Designing a nanobody against Helcococcus Prp

The starting design is a 119-residue nanobody that sits on a largely helical face of its target, the ribosomal processing cysteine protease Prp from Helcococcus. All structures and outcomes here are computed predictions, plausible but untested by experiment.

Target sequence: MIKVKIKKRKDYITGFEMSGHAEFDKFGKDIVCAAASMLAYNTIDTFTDLLKLKDYIKYSVKDNLINFELEPEIQEINMHDSQLILKKFELGMKSLVAQYGDYVKIYYTEV

Starting nanobody: QVQLVESGGGLVQAGGSLRLSCTASGRTDGLEFMAWFRQAPGKEREFLATVLWVNDRTYYMDSVKGRFTISRDKGKNTVYLQMDSLKPEDTAVYYCTAMLMDHGIEVYWGQGTQVTVSS

Backbone model:
Amino acid sequence: MIKVKIKKRKDYITGFEMSGHAEFDKFGKDIVCAAASMLAYNTIDTFTDLLKLKDYIKYSVKDNLINFELEPEIQEINMHDSQLILKKFELGMKSLVAQYGDYVKIYYTEV
Amino acid sequence: QVQLVESGGGLVQAGGSLRLSCTASGRTDGLEFMAWFRQAPGKEREFLATVLWVNDRTYYMDSVKGRFTISRDKGKNTVYLQMDSLKPEDTAVYYCTAMLMDHGIEVYWGQGTQVTVSS
Repeated sequence: MIKVKIKKRKDYITGFEMSGHAEFDKFGKDIVCAAASMLAYNTIDTFTDLLKLKDYIKYSVKDNLINFELEPEIQEINMHDSQLILKKFELGMKSLVAQYGDYVKIYYTEV
Repeated sequence: QVQLVESGGGLVQAGGSLRLSCTASGRTDGLEFMAWFRQAPGKEREFLATVLWVNDRTYYMDSVKGRFTISRDKGKNTVYLQMDSLKPEDTAVYYCTAMLMDHGIEVYWGQGTQVTVSS
């Protein structure tokens, strides 16, 4: 079971947490794990490599846990693109839940 | 609609090399990654390697790390799998896959290309 937590303050996404993506299972779950993991990594890499905003994010990648948070100062530097990228991540995860809901769950946390 | 066309499979002796390619055509806007899987006779399909479209970052299954190299040609939406030091246990049908983000997640598979490694 892949679990994704979207951290929000009203309509503002502050970060996400993903767990369960390193578990191996039947073939269908292998593609779901790959898709979920690549969505998370693609989001992190977009901030670091495309937007060049590494100093305005915190993230960690451990065996079965990915954690990502925006630094508050990013609102003054790049609110529009940072929110667009995180909303794209949320949209991708919602699409996975719609197609593979037995293997992926999404949760929301007010912070 | 996306179509994936694999090529480069064939018969090779142990210790040899092959280079697979897979080209994505059609509506490829929103391509997120391309990847290789394989399925040996009587076994489940297994992940091998992937390349992210945003920055060319690659990830490999441990069993092929150091022997297989995934790469891509961004201009042609083509992914390659260079397979070196091939062993008889690498005999399988090799599948290309692509994931796109366009009105949601779309996952596409090629039809597969046979790789046979003889002793």

Numbering is sequential along each chain and follows no antibody scheme. In the binder's CDR1, Glu32 bonds with target Asn42 and Lys88, while Phe33 rests on target Ala35 and Met38. CDR2 sets Leu52 and Tyr59 against target Met38 and Tyr41, and directs Asn55 and Arg57 toward target Asp45. In CDR3, Met99, Met101 and Ile105 together cover target Leu39 and the helix running through Lys88 to Gln99. Binder Phe37, Val107 and Trp109 gather around target Ile31.

Each mutant is made from, and compared with, the reference: the best design so far, initially the starting one.

1. What is the expected effect of N55R/Y59L/T97S on binding? Result: It is expected to diminish binding. In the reference, Asn55 hydrogen-bonds to target Asp45 and Asp49, Tyr59 lies against target Met38 and Tyr41, and Thr97 in CDR3 grazes target Ile31. The mutant cannot be placed reliably, and the loss cannot be assigned to any one change.

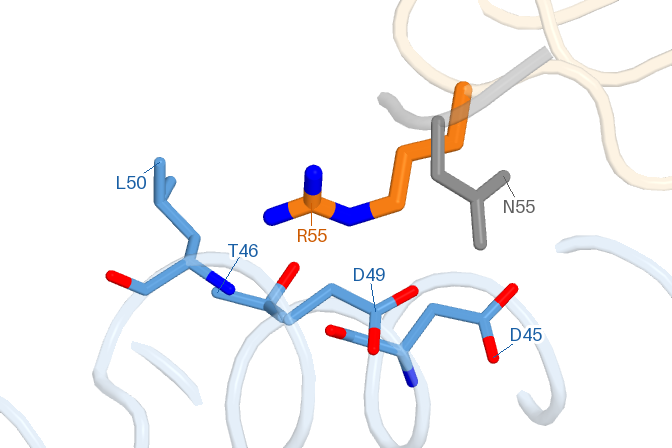
N55R, with the old side chain in gray, the new one in orange, and target Asp45, Thr46, Asp49 and Leu50 in blue. Here and below, any dashes link polar atoms that lie close in one sampled model; the text goes by what most predictions agree on, which may be fewer bonds.

2. Does N55R alone lose or gain affinity relative to the reference? Result: It loses predicted affinity. Arginine might seem a good partner for target Asp45 and Asp49, but no dependable binding arrangement emerges. Its long side chain may fit poorly where asparagine makes close hydrogen bonds.

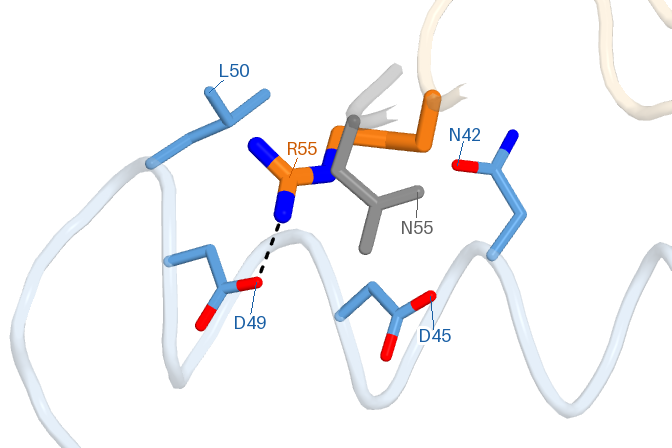
N55R beside target Asn42, Asp45, Asp49 and Leu50.

3. Does N55A tend to improve or spoil binding? Result: It tends to spoil modelled binding. Alanine's side chain cannot hydrogen-bond to the target aspartates, and the binder's placement becomes uncertain. Small size alone seems insufficient at this CDR2 position.

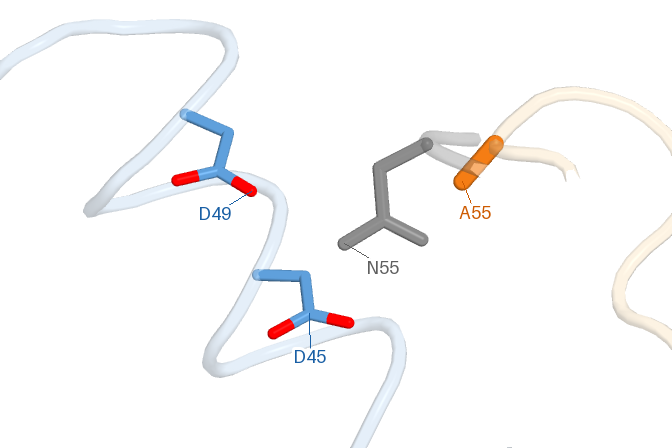
N55A beside target Asp45 and Asp49.

4. Would you expect N55S/Y59G/M101H to loosen the binder's hold? Result: No, it is predicted to tighten it greatly, and this mutant becomes the reference. Ser55 keeps the hydrogen bond to target Asp45, though not to Asp49. Gly59 gives up target Met38 and Tyr41 and only brushes Phe24, while His101 stays against target Lys88 and Gly92. Elsewhere, binder Arg57 settles onto target Tyr41, and binder Glu32 adds contact with target Leu39 and a backbone hydrogen bond to Asn42. This mutant alone cannot apportion the credit.

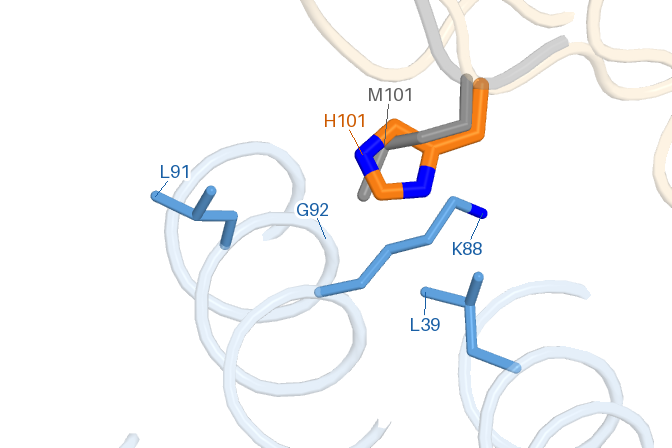
M101H among target Leu39, Lys88, Leu91 and Gly92.

5. How is S55D expected to affect binding? Result: It is expected to diminish binding sharply. Serine's hydrogen-bond partner is target Asp45, with Asp49 nearby, so aspartate brings negative charge to an already acidic patch. Repulsion is a likely cause, although there is no trustworthy structure to show it.

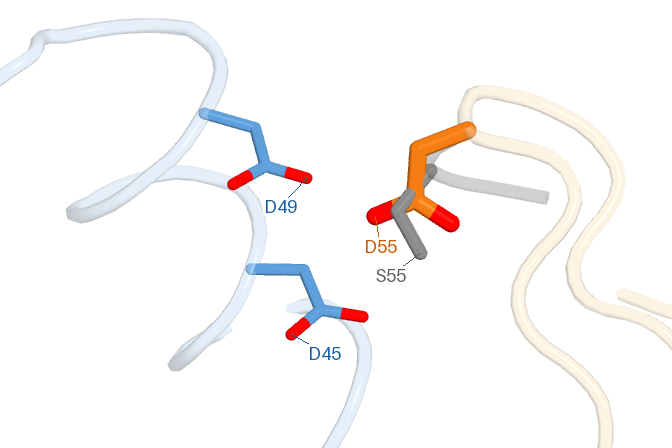
S55D, overlaid on the reference pose, with target Asp45 and Asp49.

6. Does R57S/G59Y/H101W lose or gain affinity? Result: It loses a great deal of predicted affinity. The changes remove Arg57's salt bridge to target Asp45 and its contact with target Phe24 and Tyr41, restore the ring at binder position 59, and enlarge the side chain facing target Lys88 and Gly92. With the complex unresolved, any of these could contribute.

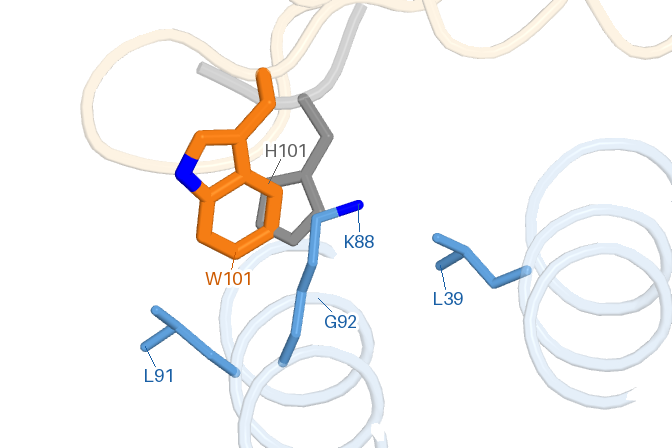
H101W among target Leu39, Lys88, Leu91 and Gly92.

7. Does G59Y by itself improve or spoil binding? Result: It is predicted to spoil it. Tyrosine regains its place on target Met38 and Tyr41, but binder Arg57 loses its own contact with Tyr41. The two CDR2 side chains may compete for that ring, so glycine could help by leaving room for arginine.

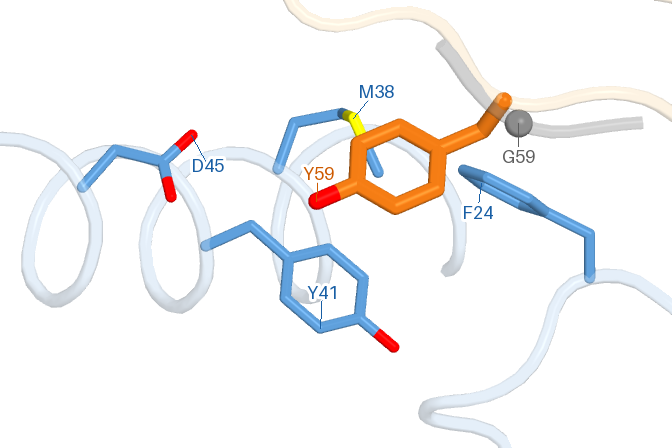
G59Y with target Phe24, Met38, Tyr41 and Asp45.

8. Would you expect E32K to loosen the hold? Result: Yes, the modelled hold loosens greatly. Glu32 forms a salt bridge with target Lys88, hydrogen-bonds to Asn42 and touches Leu39. The mutant has no reliable placement, plausibly because lysine turns an attractive charge pair into a repulsive one.

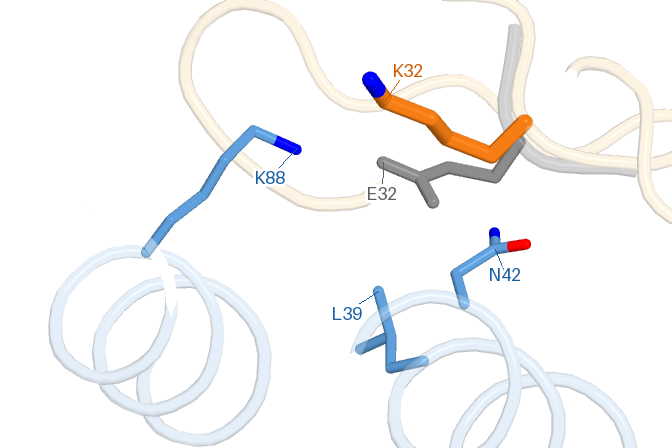
E32K, overlaid on the reference pose, with target Leu39, Asn42 and Lys88.

9. What effect should F33S have on binding? Result: It is expected to enhance binding, and the change is carried forward. The CDR1 ring that covers target Ala35 and Met38 gives way to a serine that scarcely reaches Met38. Binder Met99 leaves target Leu39 and gains Ile31, Ala34 and Met38, suggesting that it uses the vacated space. That may outweigh the packing lost between binder Glu32 and target Leu39, and between binder Ile105 and target Ser95.

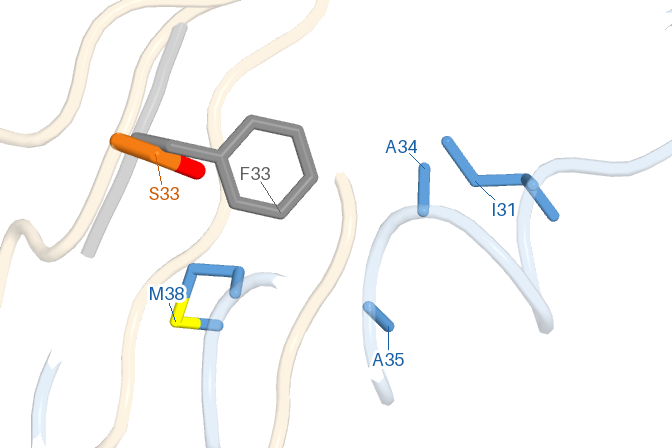
F33S with target Ile31, Ala34, Ala35 and Met38.

10. Does L52H/V54R/I105Y lose or gain affinity? Result: Computed affinity falls steeply. In the reference, Leu52 meets target Met38, Tyr41 and Asn42, Val54 meets target Asn42 and Leu50, and Ile105 meets target Leu39, Gly92 and Leu96. More polar or bulkier replacements could disturb any of these largely nonpolar sites, and no clear arrangement emerges to distinguish them.

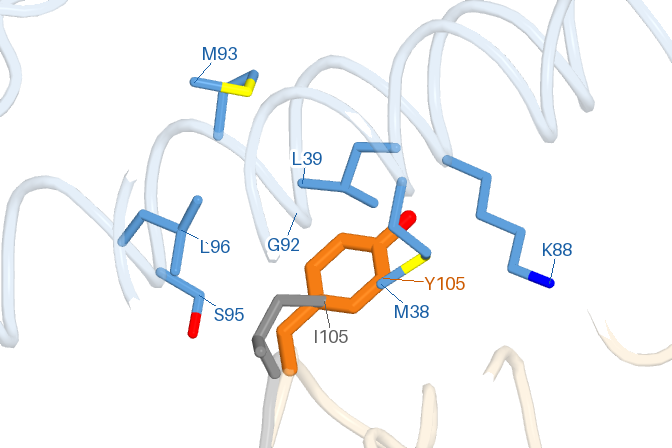
I105Y, overlaid on the reference pose, with target residues including Leu39, Gly92, Ser95 and Leu96.

11. Does E32W tend to improve or spoil binding? Result: It spoils predicted binding badly. Tryptophan offers a broad surface near target Met38, which Glu32 now touches, but cannot reproduce the carboxylate's bonds to target Lys88 and Asn42. The binder's position becomes uncertain. Together with E32K, this suggests that the acidic group matters.

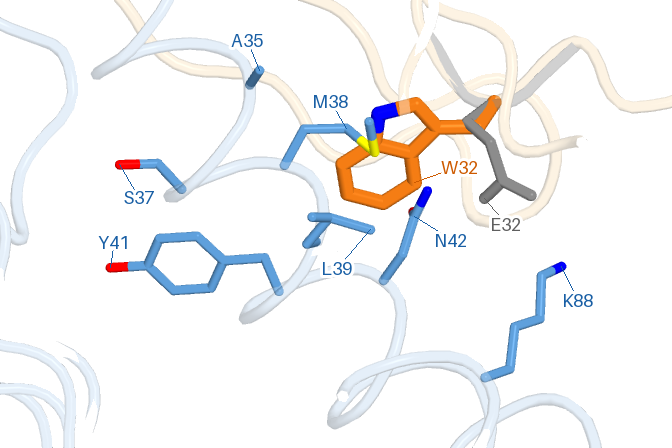
E32W, overlaid on the reference pose, with target residues including Met38, Leu39, Asn42 and Lys88.

12. Would R57P/T58S/G59N loosen the hold? Result: Yes, it is predicted to loosen it greatly. The binder docks differently, and Pro57 keeps neither arginine's salt bridge to target Asp45 nor its contact with Tyr41. Binder position 58 has no lasting target contact before or after, and Asn59 only skims target Asp49. The effects of these CDR2 changes are not separated here.

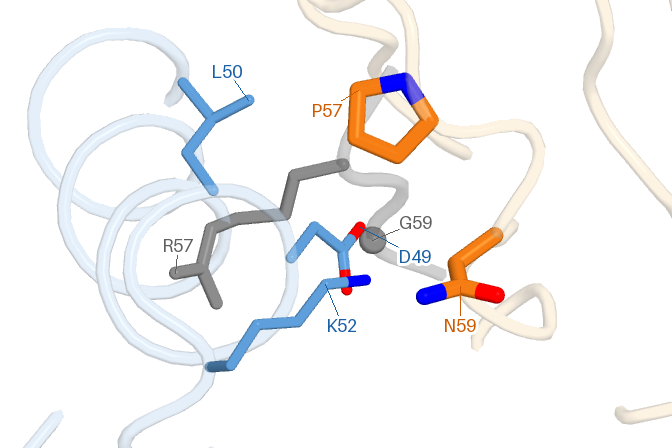
R57P and G59N, with the reference binder overlaid on the mutant's pose, near target Asp49, Leu50 and Lys52.

13. What is the expected effect of W53L? Result: It is expected to enhance binding, and this mutant becomes the reference. Neither tryptophan nor leucine at this CDR2 position touches the target consistently, and the neighbouring binder residues Leu52 and Val54 lose contact with target Asn42. The contacts do not explain the gain.

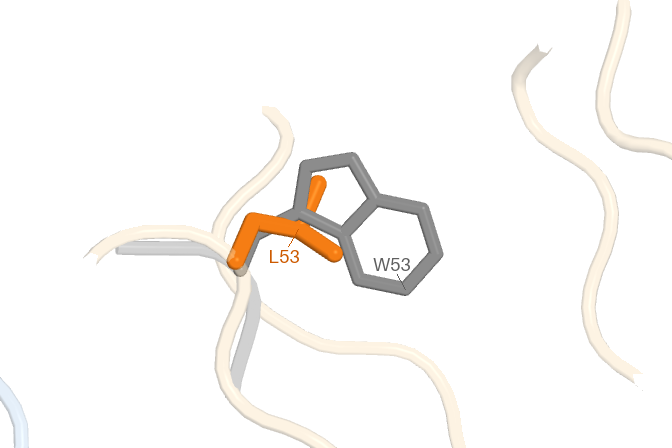
W53L, with no target residue near enough to draw.

14. Does L52F/M99L/H101L lose or gain affinity? Result: It loses much of its predicted affinity. Leu52 now lies among target Phe27, Met38 and Tyr41, and flexible Met99 spans target Ile31, Ala34, Ala35 and Met38, so both sites may be sensitive to shape. His101 now hydrogen-bonds to the backbone of target Lys88 and Gly92, which a leucine side chain cannot do. The mutant's placement is doubtful, and no single change can be blamed.

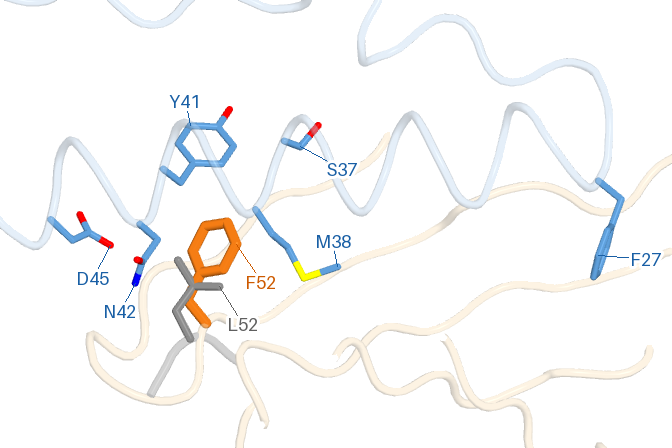
L52F with target residues including Phe27, Met38, Tyr41 and Asn42.

15. Does I105Y alone improve or spoil binding? Result: It spoils modelled binding severely. Tyrosine retains this CDR3 position's packing against target Leu39, Gly92 and Leu96 and its backbone hydrogen bonds to Ser95 and Gln99, and also reaches Ala35. Elsewhere, binder Phe37, Phe47 and Leu52 lose packing on target loop residues Asp30, Lys29 and Phe27 respectively, while binder Phe47 and Thr50 gain target Met38. The larger ring may unsettle the far side of the interface, since its own contacts do not explain the loss.

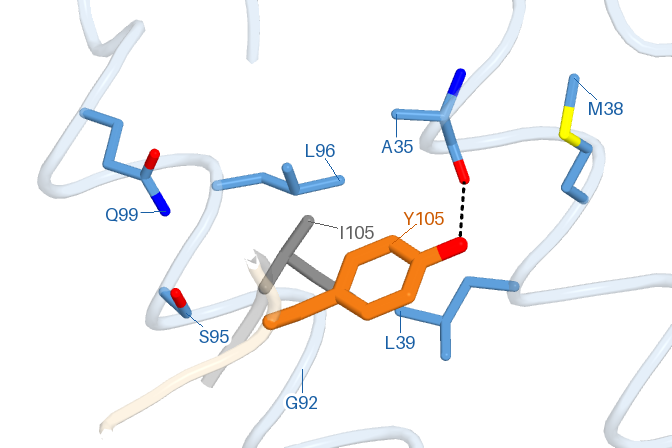
I105Y with target residues including Ala35, Leu39, Gly92, Leu96 and Gln99.

16. Would you expect L52V/S55L/I105V to loosen the hold? Result: Yes, the computed hold is far looser. The valines shorten side chains that reach target Met38 and Tyr41 from CDR2 and target Leu39 and Leu96 from CDR3, while Leu55 lacks the hydroxyl that bonds to target Asp45. No dependable structure shows which loss matters most.

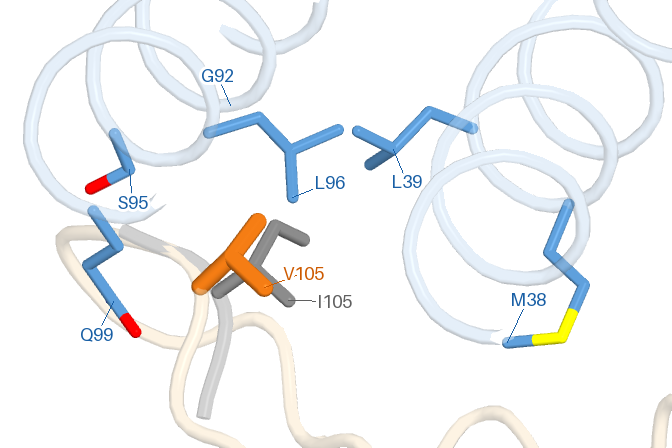
I105V with target residues including Leu39, Gly92, Ser95 and Leu96.

17. How should L52G affect binding? Result: It is expected to diminish binding greatly. Glycine leaves target Phe27 and Tyr41 and hardly reaches Met38. The binder shifts, and despite some new contacts, its framework residue Phe47 loses target Phe27 and a backbone hydrogen bond with Lys29. Leucine appears to fill a hydrophobic space that helps seat the binder.

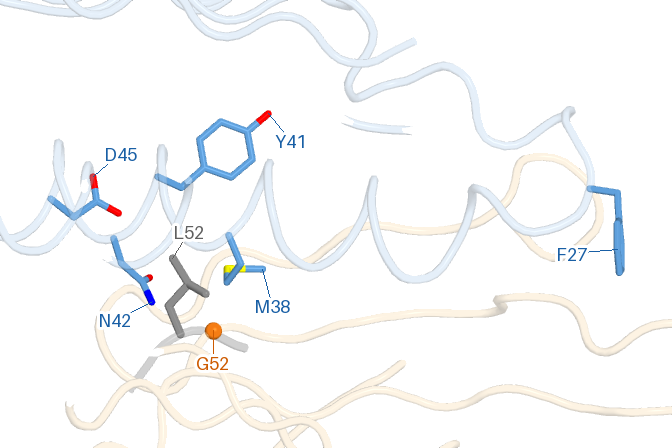
L52G with target Phe27, Met38, Tyr41, Asn42 and Asp45.

18. Does R57P alone lose or gain affinity? Result: Predicted affinity drops sharply. The salt bridge to target Asp45 and the packing against target Tyr41 disappear, and the binder adopts another orientation. Proline may also distort CDR2 by restricting its backbone. This change is enough for a large loss without T58S or G59N.

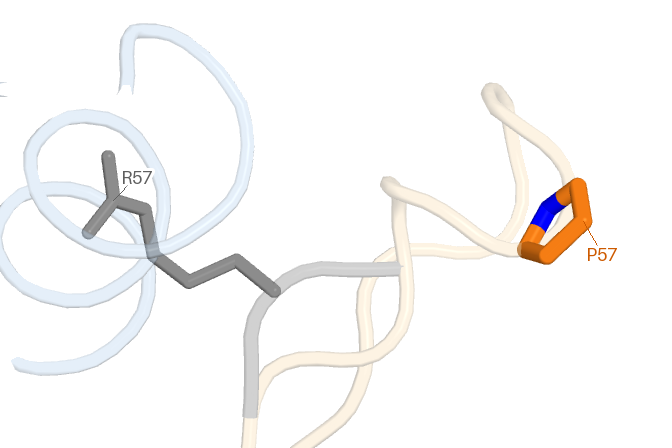
R57P, with the reference binder overlaid on the mutant's pose and no target residue near enough to draw.

19. Does L52H alone tend to improve or spoil binding? Result: It is predicted to spoil it badly. A flat, polar ring replaces the leucine lodged among target Phe27, Met38 and Tyr41, and the mutant cannot be positioned with confidence. Taken with L52G, this suggests that the site needs both suitable volume and a nonpolar surface.

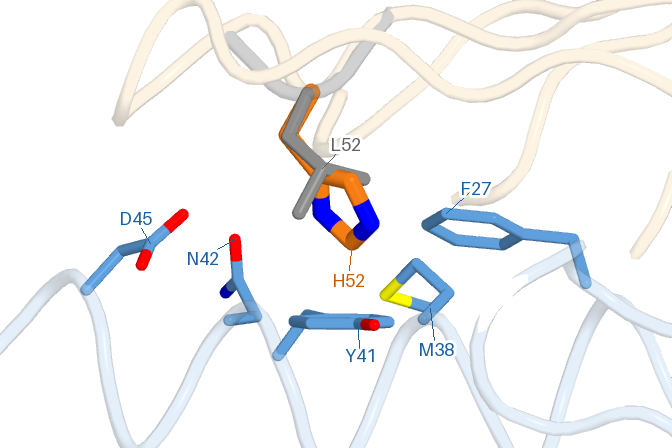
L52H, overlaid on the reference pose, with target Phe27, Met38, Tyr41, Asn42 and Asp45.

The best design overall is mutant 13, which carries F33S/W53L/N55S/Y59G/M101H. It is predicted to bind far better than the starting design, and its interface is modelled with confidence.

Final nanobody: QVQLVESGGGLVQAGGSLRLSCTASGRTDGLESMAWFRQAPGKEREFLATVLLVSDRTGYMDSVKGRFTISRDKGKNTVYLQMDSLKPEDTAVYYCTAMLHDHGIEVYWGQGTQVTVSS

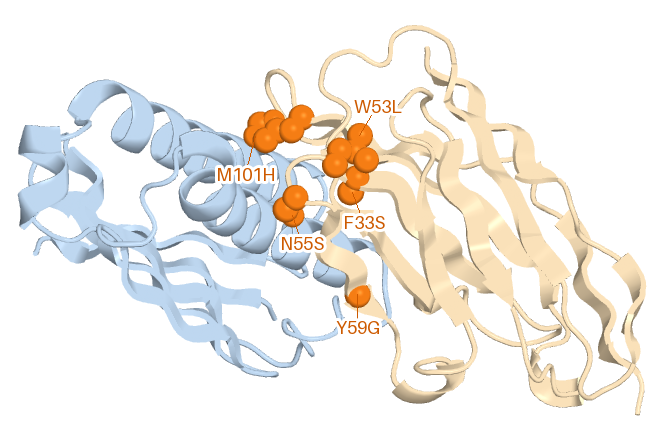
The whole final complex, with the target in pale blue, the binder in pale orange, and side chains that differ from the start as orange spheres.

Against this target, the predictions favor a closely fitted hydrophobic centre: binder Leu52 against target Phe27, Met38 and Tyr41, binder Met99 along the target helix from Ile31 to Met38, and binder Ile105 against target Leu39, Gly92 and Leu96. Binder Phe37, Phe47, Asp62, Val107 and Trp109 extend the interface over the target stretch from Lys26 to Ile31, although no mutant tests them.

Around that centre, they favor matched polar partners: acidic Glu32 for target Lys88 and Asn42, basic Arg57 for target Asp45, and a small, neutral hydrogen-bonding residue at binder position 55. His101 bonds to the target backbone, though its contribution is never isolated. Small residues at binder positions 33 and 59 fare better than the original aromatics, probably by making room for Met99 and Arg57, and leucine is preferred to tryptophan at 53 for no evident reason.

The predictions argue against lysine or tryptophan at binder position 32, glycine or histidine at 52, alanine or a charged residue at 55, proline at 57 and tyrosine at 105. A larger side chain that touches more of the target can still lower predicted affinity, so judge each change by what happens to the rest of the interface too.